User: The target is the TraP protein from Gammaproteobacteria.

Target sequence: MNRTAIQRLSETIKTQGVAQQALQQQLAEAQAQNSVLSARVSFLEGRPGAMTTTQQASKPVAKARSPLNGMRVQAIQNGMAWVYWQDKTWAVSPGEKLGQVTVTGINPQAREVLTSAGTIK

Starting minibinder: SNFAYPFPFNFDLDGMSEDDLVDLAEKLVKELQKLASKIKKVLKSDDPDAPEKLAMLIRAYDKIYQLFELVQEKFFEKLANN

The two are predicted to dock like this:
């Protein structure tokens, strides 16, 4: 039976919940002090949904040569992707750079990441 | 420019056992704790790039948190099919 795994996961969720509440409080205090908070802090409400984007309108840029060698899509969720490359897992969203390319879009239906140099599959 | 944030883990959510998914969930919480520590340091710093660094760290934190939720979903899916 999976009682030990359920107990481990439950404790992990609880630990993270406490830690996240503490971080949110620290960011709120920093924002009130008007310190380094010109940065966006959209997760303060406990819902990161405002960061989700469904931009799929950009054309493929398949003309560039393959700076995409070795990149592989691991997962796509909420308008972002996880890409395995160079023995690391990279969290990418449209507008972010990975190595020499810029991510231009996410296609969850095709499980593809569109970039300035072509498509990661 | 905003650069993608790297993490020292790998996964295959569909191929992972319940125990593997819990192991990954624990790793993700450790990564969230590391990011939280880095955020705290940036909040105290005089670095002129601090606002840009803070934005990058918060985005990375949010992305790991979303993966943590997806791992929980996958765990309960596997549990329900067991």
């Amino acid at each position: 039976m999976n009682r030990t795994a359920i107990q481990r996961l439950s404790e992990t969720i609880k630990t993270q919940g406490v830690a996240q509440q503490a971080l949110q409080q620290q960011l709120a205090e920093a924002q009130a002090q008007n310190s380094v908070l010109s940065a966006r802090v959209s997760f303060l409400e406990g819902r990161p949904g405002a960061m989700t984007t469904t931009q799929q309108a950009s054309k493929p840029v398949a003309k560039a040569r393959s700076p995409l060698n070795g990149m592989r899509v691991q997962a796509i969720q909420n308008g972002m992707a996880w890409v395995y490359w160079q023995d690391k897992t990279w969290a990418v969203s449209p507008g972010e750079k990975l190595g020499q390319v810029t991510v231009t879009g996410i296609n969850p239906q095709a499980r593809e990441v569109l970039t300035s140099a072509g498509t990661i599959k | 420019s905003n650069f993608a944030y790297p993490f020292p883990f790998n996964f295959d959510l569909d191929g992972m056992s319940e125990d593997d998914l819990v192991d990954l969930a624990e790793k993700l919480v450790k990564e969230l704790q590391k990011l939280a520590s880095k955020i705290k340091k940036v909040l105290k710093s005089d670095d002129p790039d601090a606002p840009e660094k803070l934005a990058m760290l918060i985005r990375a934190y949010d992305k790991i948190y979303q993966l943590f939720e997806l791992v929980q979903e996958k765990f309960f899916e596997k549990l329900a099919n067991n």

Advisor: Every structure and binding effect discussed here is computed rather than measured.

User: The first mutant carries L67->N and Q72->R in the binder's second helix, where L67 rests against target W82 and Q72 against target I13. How does it fare?

Advisor: It ranks far lower than the starting design. The prediction cannot place it reliably on the target, so its new contacts are unknown. A polar asparagine probably covers the tryptophan ring poorly, though the arginine could also be responsible.

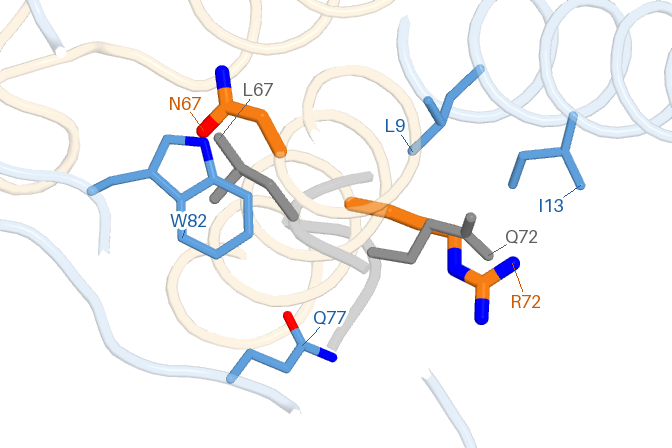
Binder Q72->R and L67->N near target I13 and W82, with old side chains in gray, new ones in orange and target residues in blue. Dashes in these pictures mark polar contacts in a single prediction; the description keeps to bonds found in a majority of the models.

User: What about D62->N with L67->Y in the same helix? Binder D62 only grazes target F43, and L67 lies against target W82.

Advisor: This mutant is expected to be a weaker binder than the start. Binder Y67 still meets target W82, while N62 touches target L44 and hydrogen bonds to the target backbone at S42 and L44. However, binder F9 loses its contacts with target W82 and T89. The larger tyrosine may displace that loop, but the two substitutions cannot be separated.

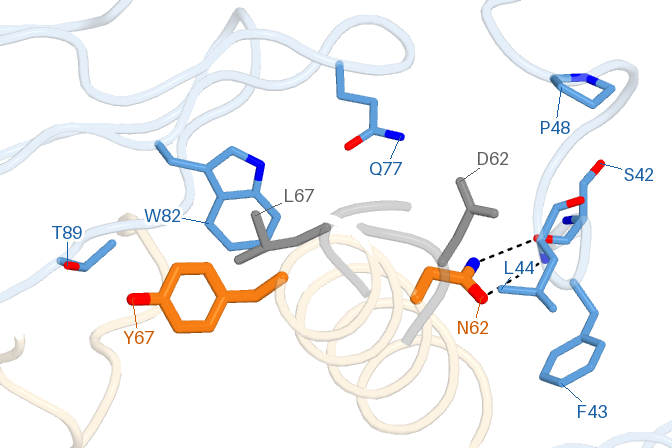
Binder D62->N and L67->Y with target S42, F43, L44, W82 and T89.

User: Binder N10, in a loop, hydrogen bonds to target Q74 and touches target Y84. What does N10->Y do?

Advisor: The ranking hardly moves, so the start remains the best design so far. The tyrosine lies against both target residues without the hydrogen bond, which suggests that ring contact roughly makes up for it.

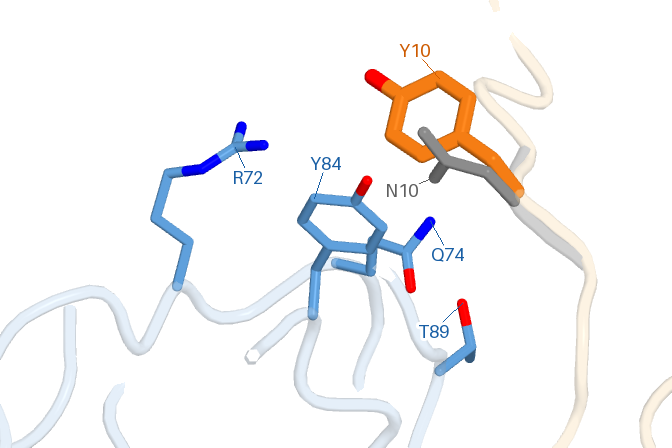
Binder N10->Y beside target Q74 and Y84.

User: And N10->D together with F3->E? Binder F3, in the opening loop, leans on target K97.

Advisor: That pair ranks lower than the start. Binder E3 scarcely reaches target K97, and D10 makes no lasting contact. Binder F9, F11 and K63 also lose packing against target T89, Q74 and W82, respectively. Charged carboxylates may prefer water to these surfaces, even with a lysine nearby, though either substitution could account for the drop.

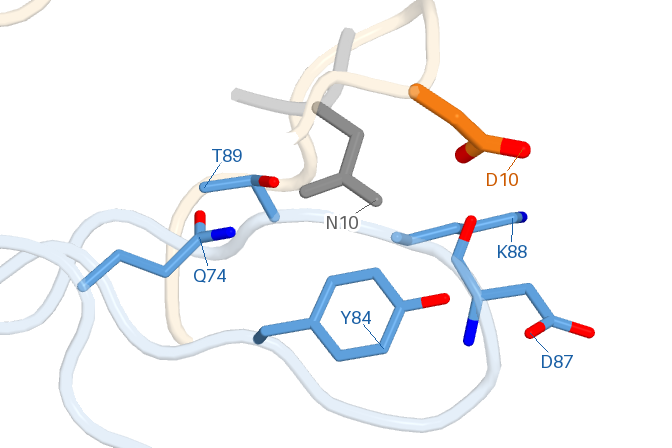
Binder N10->D with target Q74, Y84 and T89.

User: Binder V29, in the first helix, contacts target T12 and Q16, while L54, in the second, contacts target L37 and A39. What happens with V29->Y and L54->Y?

Advisor: Predicted binding is about the same, and neither is kept. Binder Y29 adds target T15 to the valine's contacts, and Y54 meets target L27, L37 and R40. Binder Q33 also gains a hydrogen bond to target Q16. Both sites seem to have room for a ring, but the added contacts bring no clear benefit.

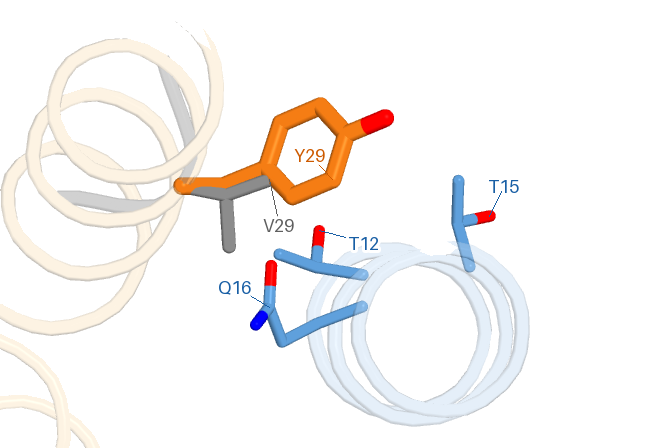
Binder V29->Y alongside target T12, T15 and Q16.

User: R59 in the binder's second helix forms a salt bridge with target E96. How does R59->K compare?

Advisor: A weaker binder is expected. Lysine keeps the positive charge but holds no consistent contact with the target. Arginine's longer reach and broad guanidinium group are probably what let this position pair with the glutamate.

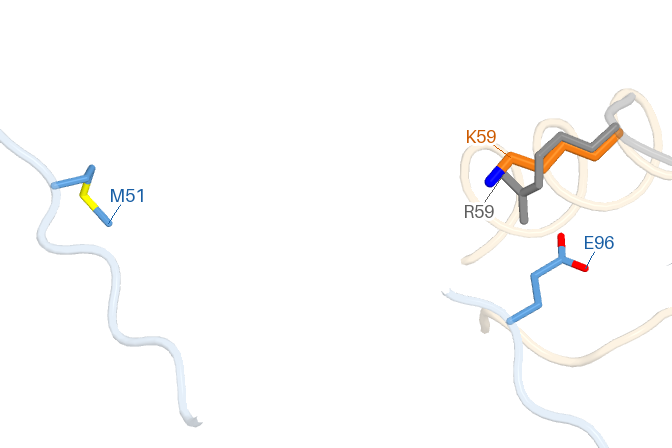
Binder R59->K with target M51 and E96.

User: Next come A25->L and V42->I in the binder's first helix. A25 just brushes target L9 and T12, and V42 has no regular target partner.

Advisor: The mutant ranks about level with the start, which stays the best design so far. Binder L25 still only brushes the same residues and I42 finds no partner, so the extra hydrophobic bulk apparently adds little to the interface. Binder F9 loses contact with target W82 at no evident cost.

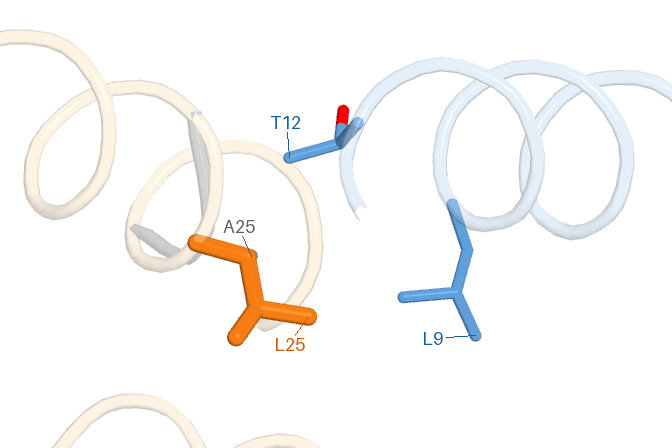
Binder A25->L near target L9 and T12.

User: P6, in the binder's short strand, sits against target K88 and W90. What comes of P6->I?

Advisor: It ranks far lower. Isoleucine touches the same two residues, but the following loop shifts: binder F9 loses packing on target W82 and T89, and binder F11 trades target A75 for T89. Proline restricts the backbone, and that may hold the strand and loop in a shape that suits the target.

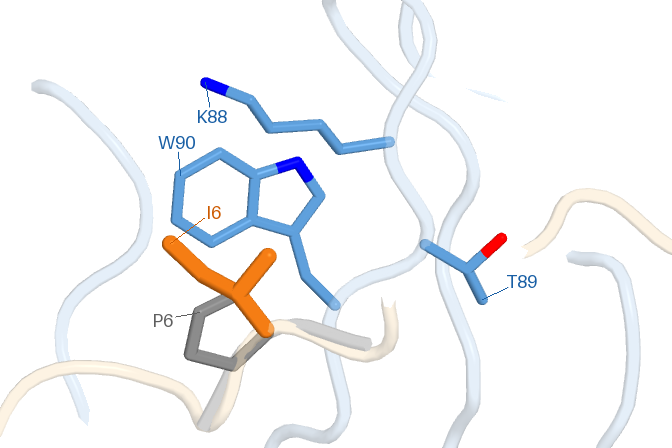
Binder P6->I with target K88, T89 and W90.

User: Just before that strand, binder A4 touches target W90 and L98 and shares a backbone hydrogen bond with target K97. What about A4->L?

Advisor: The prediction is a weaker binder than the start. Leucine reaches further, adding target V92 and E96, but the backbone hydrogen bonds from binder N2 and A4 to target K97 disappear, as does the one from binder Y5 to target A91. The bigger side chain likely pries the backbones apart.

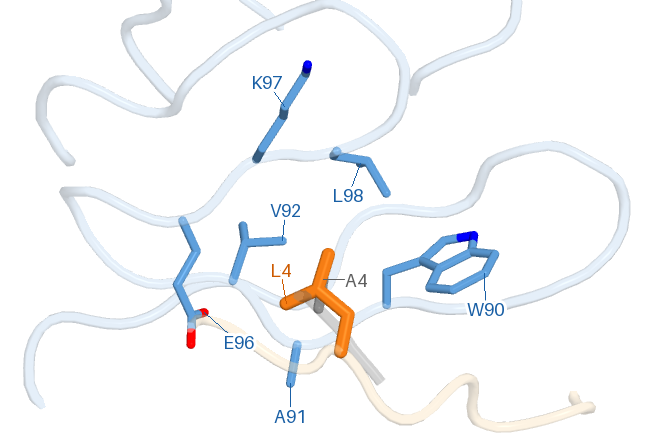
Binder A4->L among target W90, A91, V92, E96, K97 and L98.

User: Binder F9, in the loop after the strand, lies against target W82 and T89, and its backbone hydrogen bonds to T89. How does F9->L do?

Advisor: This mutant ranks higher and becomes the best design so far. Binder L9 keeps the backbone bond but gives up the ring's packing, while binder F11 now reaches target T89. A smaller side chain may let the loop settle more comfortably, although the contacts explain the gain only partly.

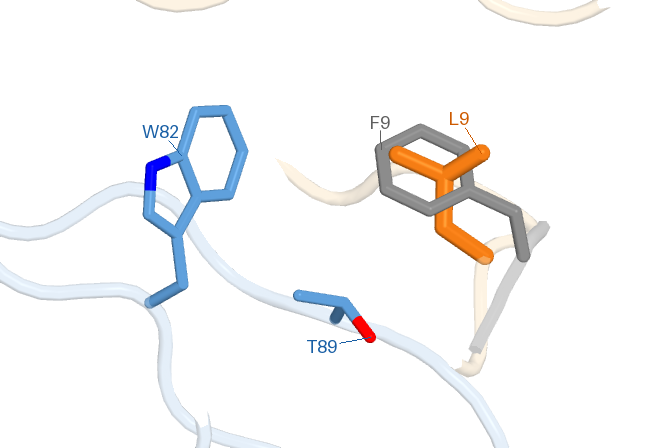
Binder F9->L next to target W82 and T89.

User: Building on that design, what about L9->I with M16->E? Binder L9 has its backbone bond to target T89, and M16, also in a loop, makes no stable target contact.

Advisor: The pair is expected to be a much weaker binder, so both substitutions are dropped. Binder I9 retains the bond, but hydrogen bonds from binder N10 to target Q74 and from the binder's Q66 backbone to target Q77 are lost. Isoleucine branches close to the backbone and might strain the loop, or the glutamate might disturb the binder's own fold.

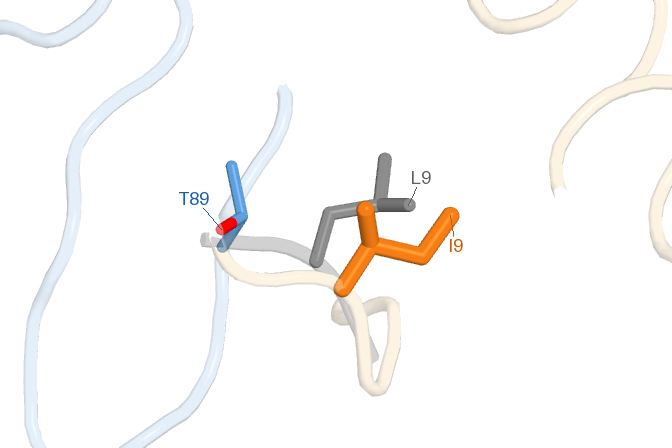
Binder L9->I beside target T89.

User: And L9->W at that same loop position, combined with F3->M, which replaces the binder ring resting on target K97?

Advisor: It falls far lower in the ranking than the best design so far. Binder M3 still contacts target K97, but W9 hardly meets target T89 and the backbone bond is gone. Binder N10 and F11 both lose their hydrogen bonds to target Q74. Tryptophan is plausibly too bulky for this loop, though the methionine may contribute.

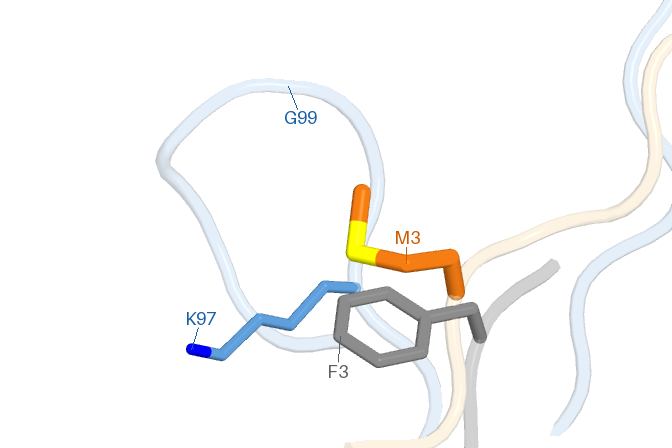
Binder F3->M with target K97 and G99.

User: F76, late in the binder's second helix, touches target L9. What does F76->Y change?

Advisor: Expected binding is essentially unchanged, and phenylalanine stays. Tyrosine makes the same contact, so the ring presumably does the work and the hydroxyl is simply tolerated.

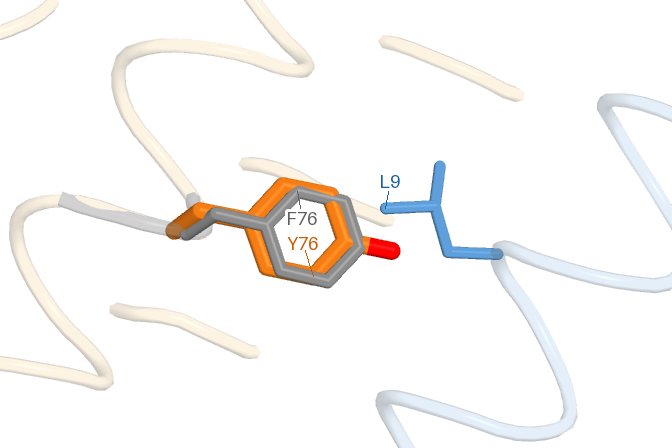
Binder F76->Y near target L9.

User: Binder N2 has a backbone hydrogen bond with target K97, and P6 sits against target K88 and W90. How do N2->G and P6->S fare together?

Advisor: They rank far lower. Both positions keep those contacts, and the loss of a hydrogen bond from binder K63 to target S93 hardly explains so large a drop. Glycine and serine may make the segment too flexible. That would fit the result for P6->I, although the serine is not tested alone.

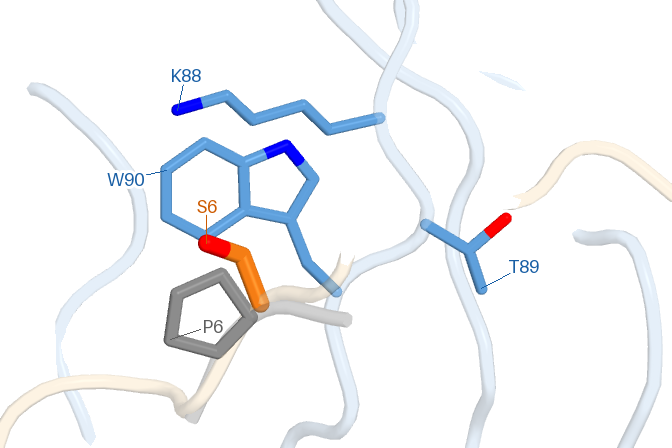
Binder P6->S with target K88, T89 and W90.

User: In the binder's first helix, L32 lies against target Q16 and K40 only skims target Q26. What is the result of L32->N with K40->R?

Advisor: This mutant is expected to be a stronger binder, and it takes over as the best design so far. Binder R40 now rests on target Q26, N32 largely withdraws from target Q16, and binder Y61 gains contact with target Q20. Arginine's reach may help, or asparagine may suit this glutamine-rich surface better than leucine. Neither can be credited alone.

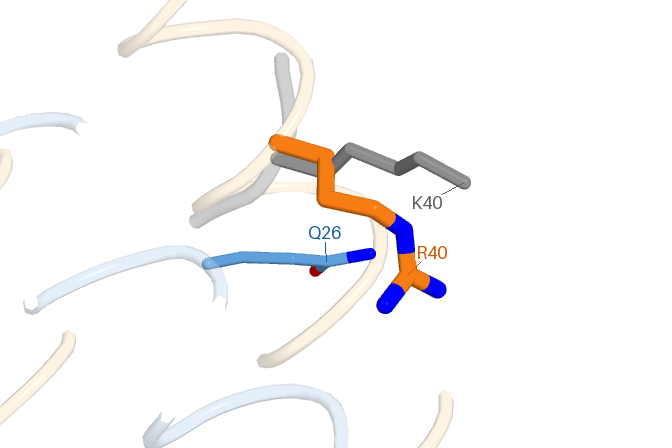
Binder K40->R beside target Q26.

User: From there, what about F3->E with L24->T? Binder F3 leans on target K97, while L24, in the first helix, has no persistent target contact.

Advisor: The ranking is far lower, and neither is adopted. Binder E3 makes only faint contact with target K97, binder A4 loses target W90, and backbone hydrogen bonds from binder Y5 to target A91 and binder Q66 to target Q77 vanish. Both mutants containing F3->E rank lower, hinting that the ring steadies this segment, but threonine could also destabilize the helix.

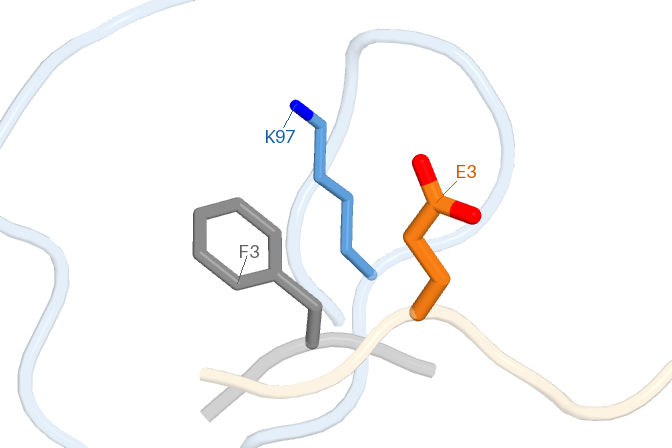
Binder F3->E next to target K97.

User: Which design is best overall?

Advisor: The one carrying F9->L, L32->N and K40->R. It ranks far higher than the start, and its interface is predicted with confidence.

Final sequence: SNFAYPFPLNFDLDGMSEDDLVDLAEKLVKENQKLASKIRKVLKSDDPDAPEKLAMLIRAYDKIYQLFELVQEKFFEKLANN

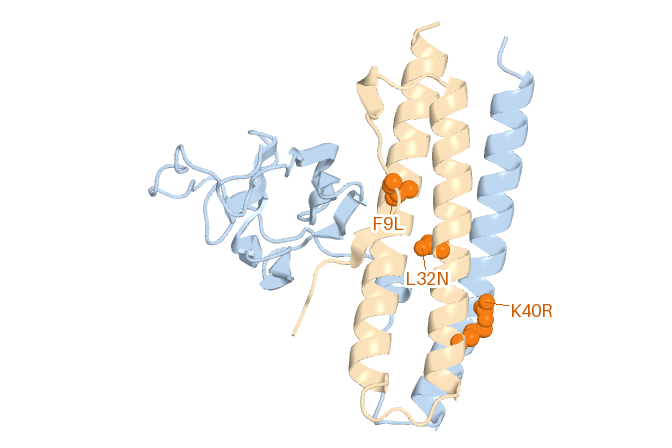
The whole final complex, with the target in pale blue, the binder in pale orange and the side chains from F9->L, L32->N and K40->R as orange spheres.

User: What does this target want from a binder?

Advisor: The predictions favor a binder that grips both the target's strands and its long helix. At the strands, binder N2, A4, Y5 and F7 pair backbone to backbone with target K97, A91 and T89. This segment does best with a small alanine at 4, proline at 6 and probably a nonpolar side chain at 3. In the following loop, leucine is preferred at 9, with binder N10 and F11 hydrogen bonding to target Q74. Hydrophobic binder residues F7, F11, I64 and L67 surround target W82, while binder R59 and K63 pair with target E96.

Along the target helix, binder V22, V29, A36, I39, L43, F68, F75, F76 and L79 supply nonpolar contact, and binder D23 and E26 pair with target R8, though most of these positions are untested. Asparagine at binder position 32 and arginine at 40 are favored as a pair. Tyrosine is tolerated without gain at 10, at 76, and at 29 and 54 together.

The predictions argue against bulk at binder position 4, replacing proline at 6, and lysine at 59. Less certainly, since each comes with another substitution, they disfavor glutamate at 3, isoleucine or tryptophan at 9, aspartate at 10, and asparagine or tyrosine at 67. Overall, they favor preserving the backbone pairing and loop shape over adding side-chain bulk.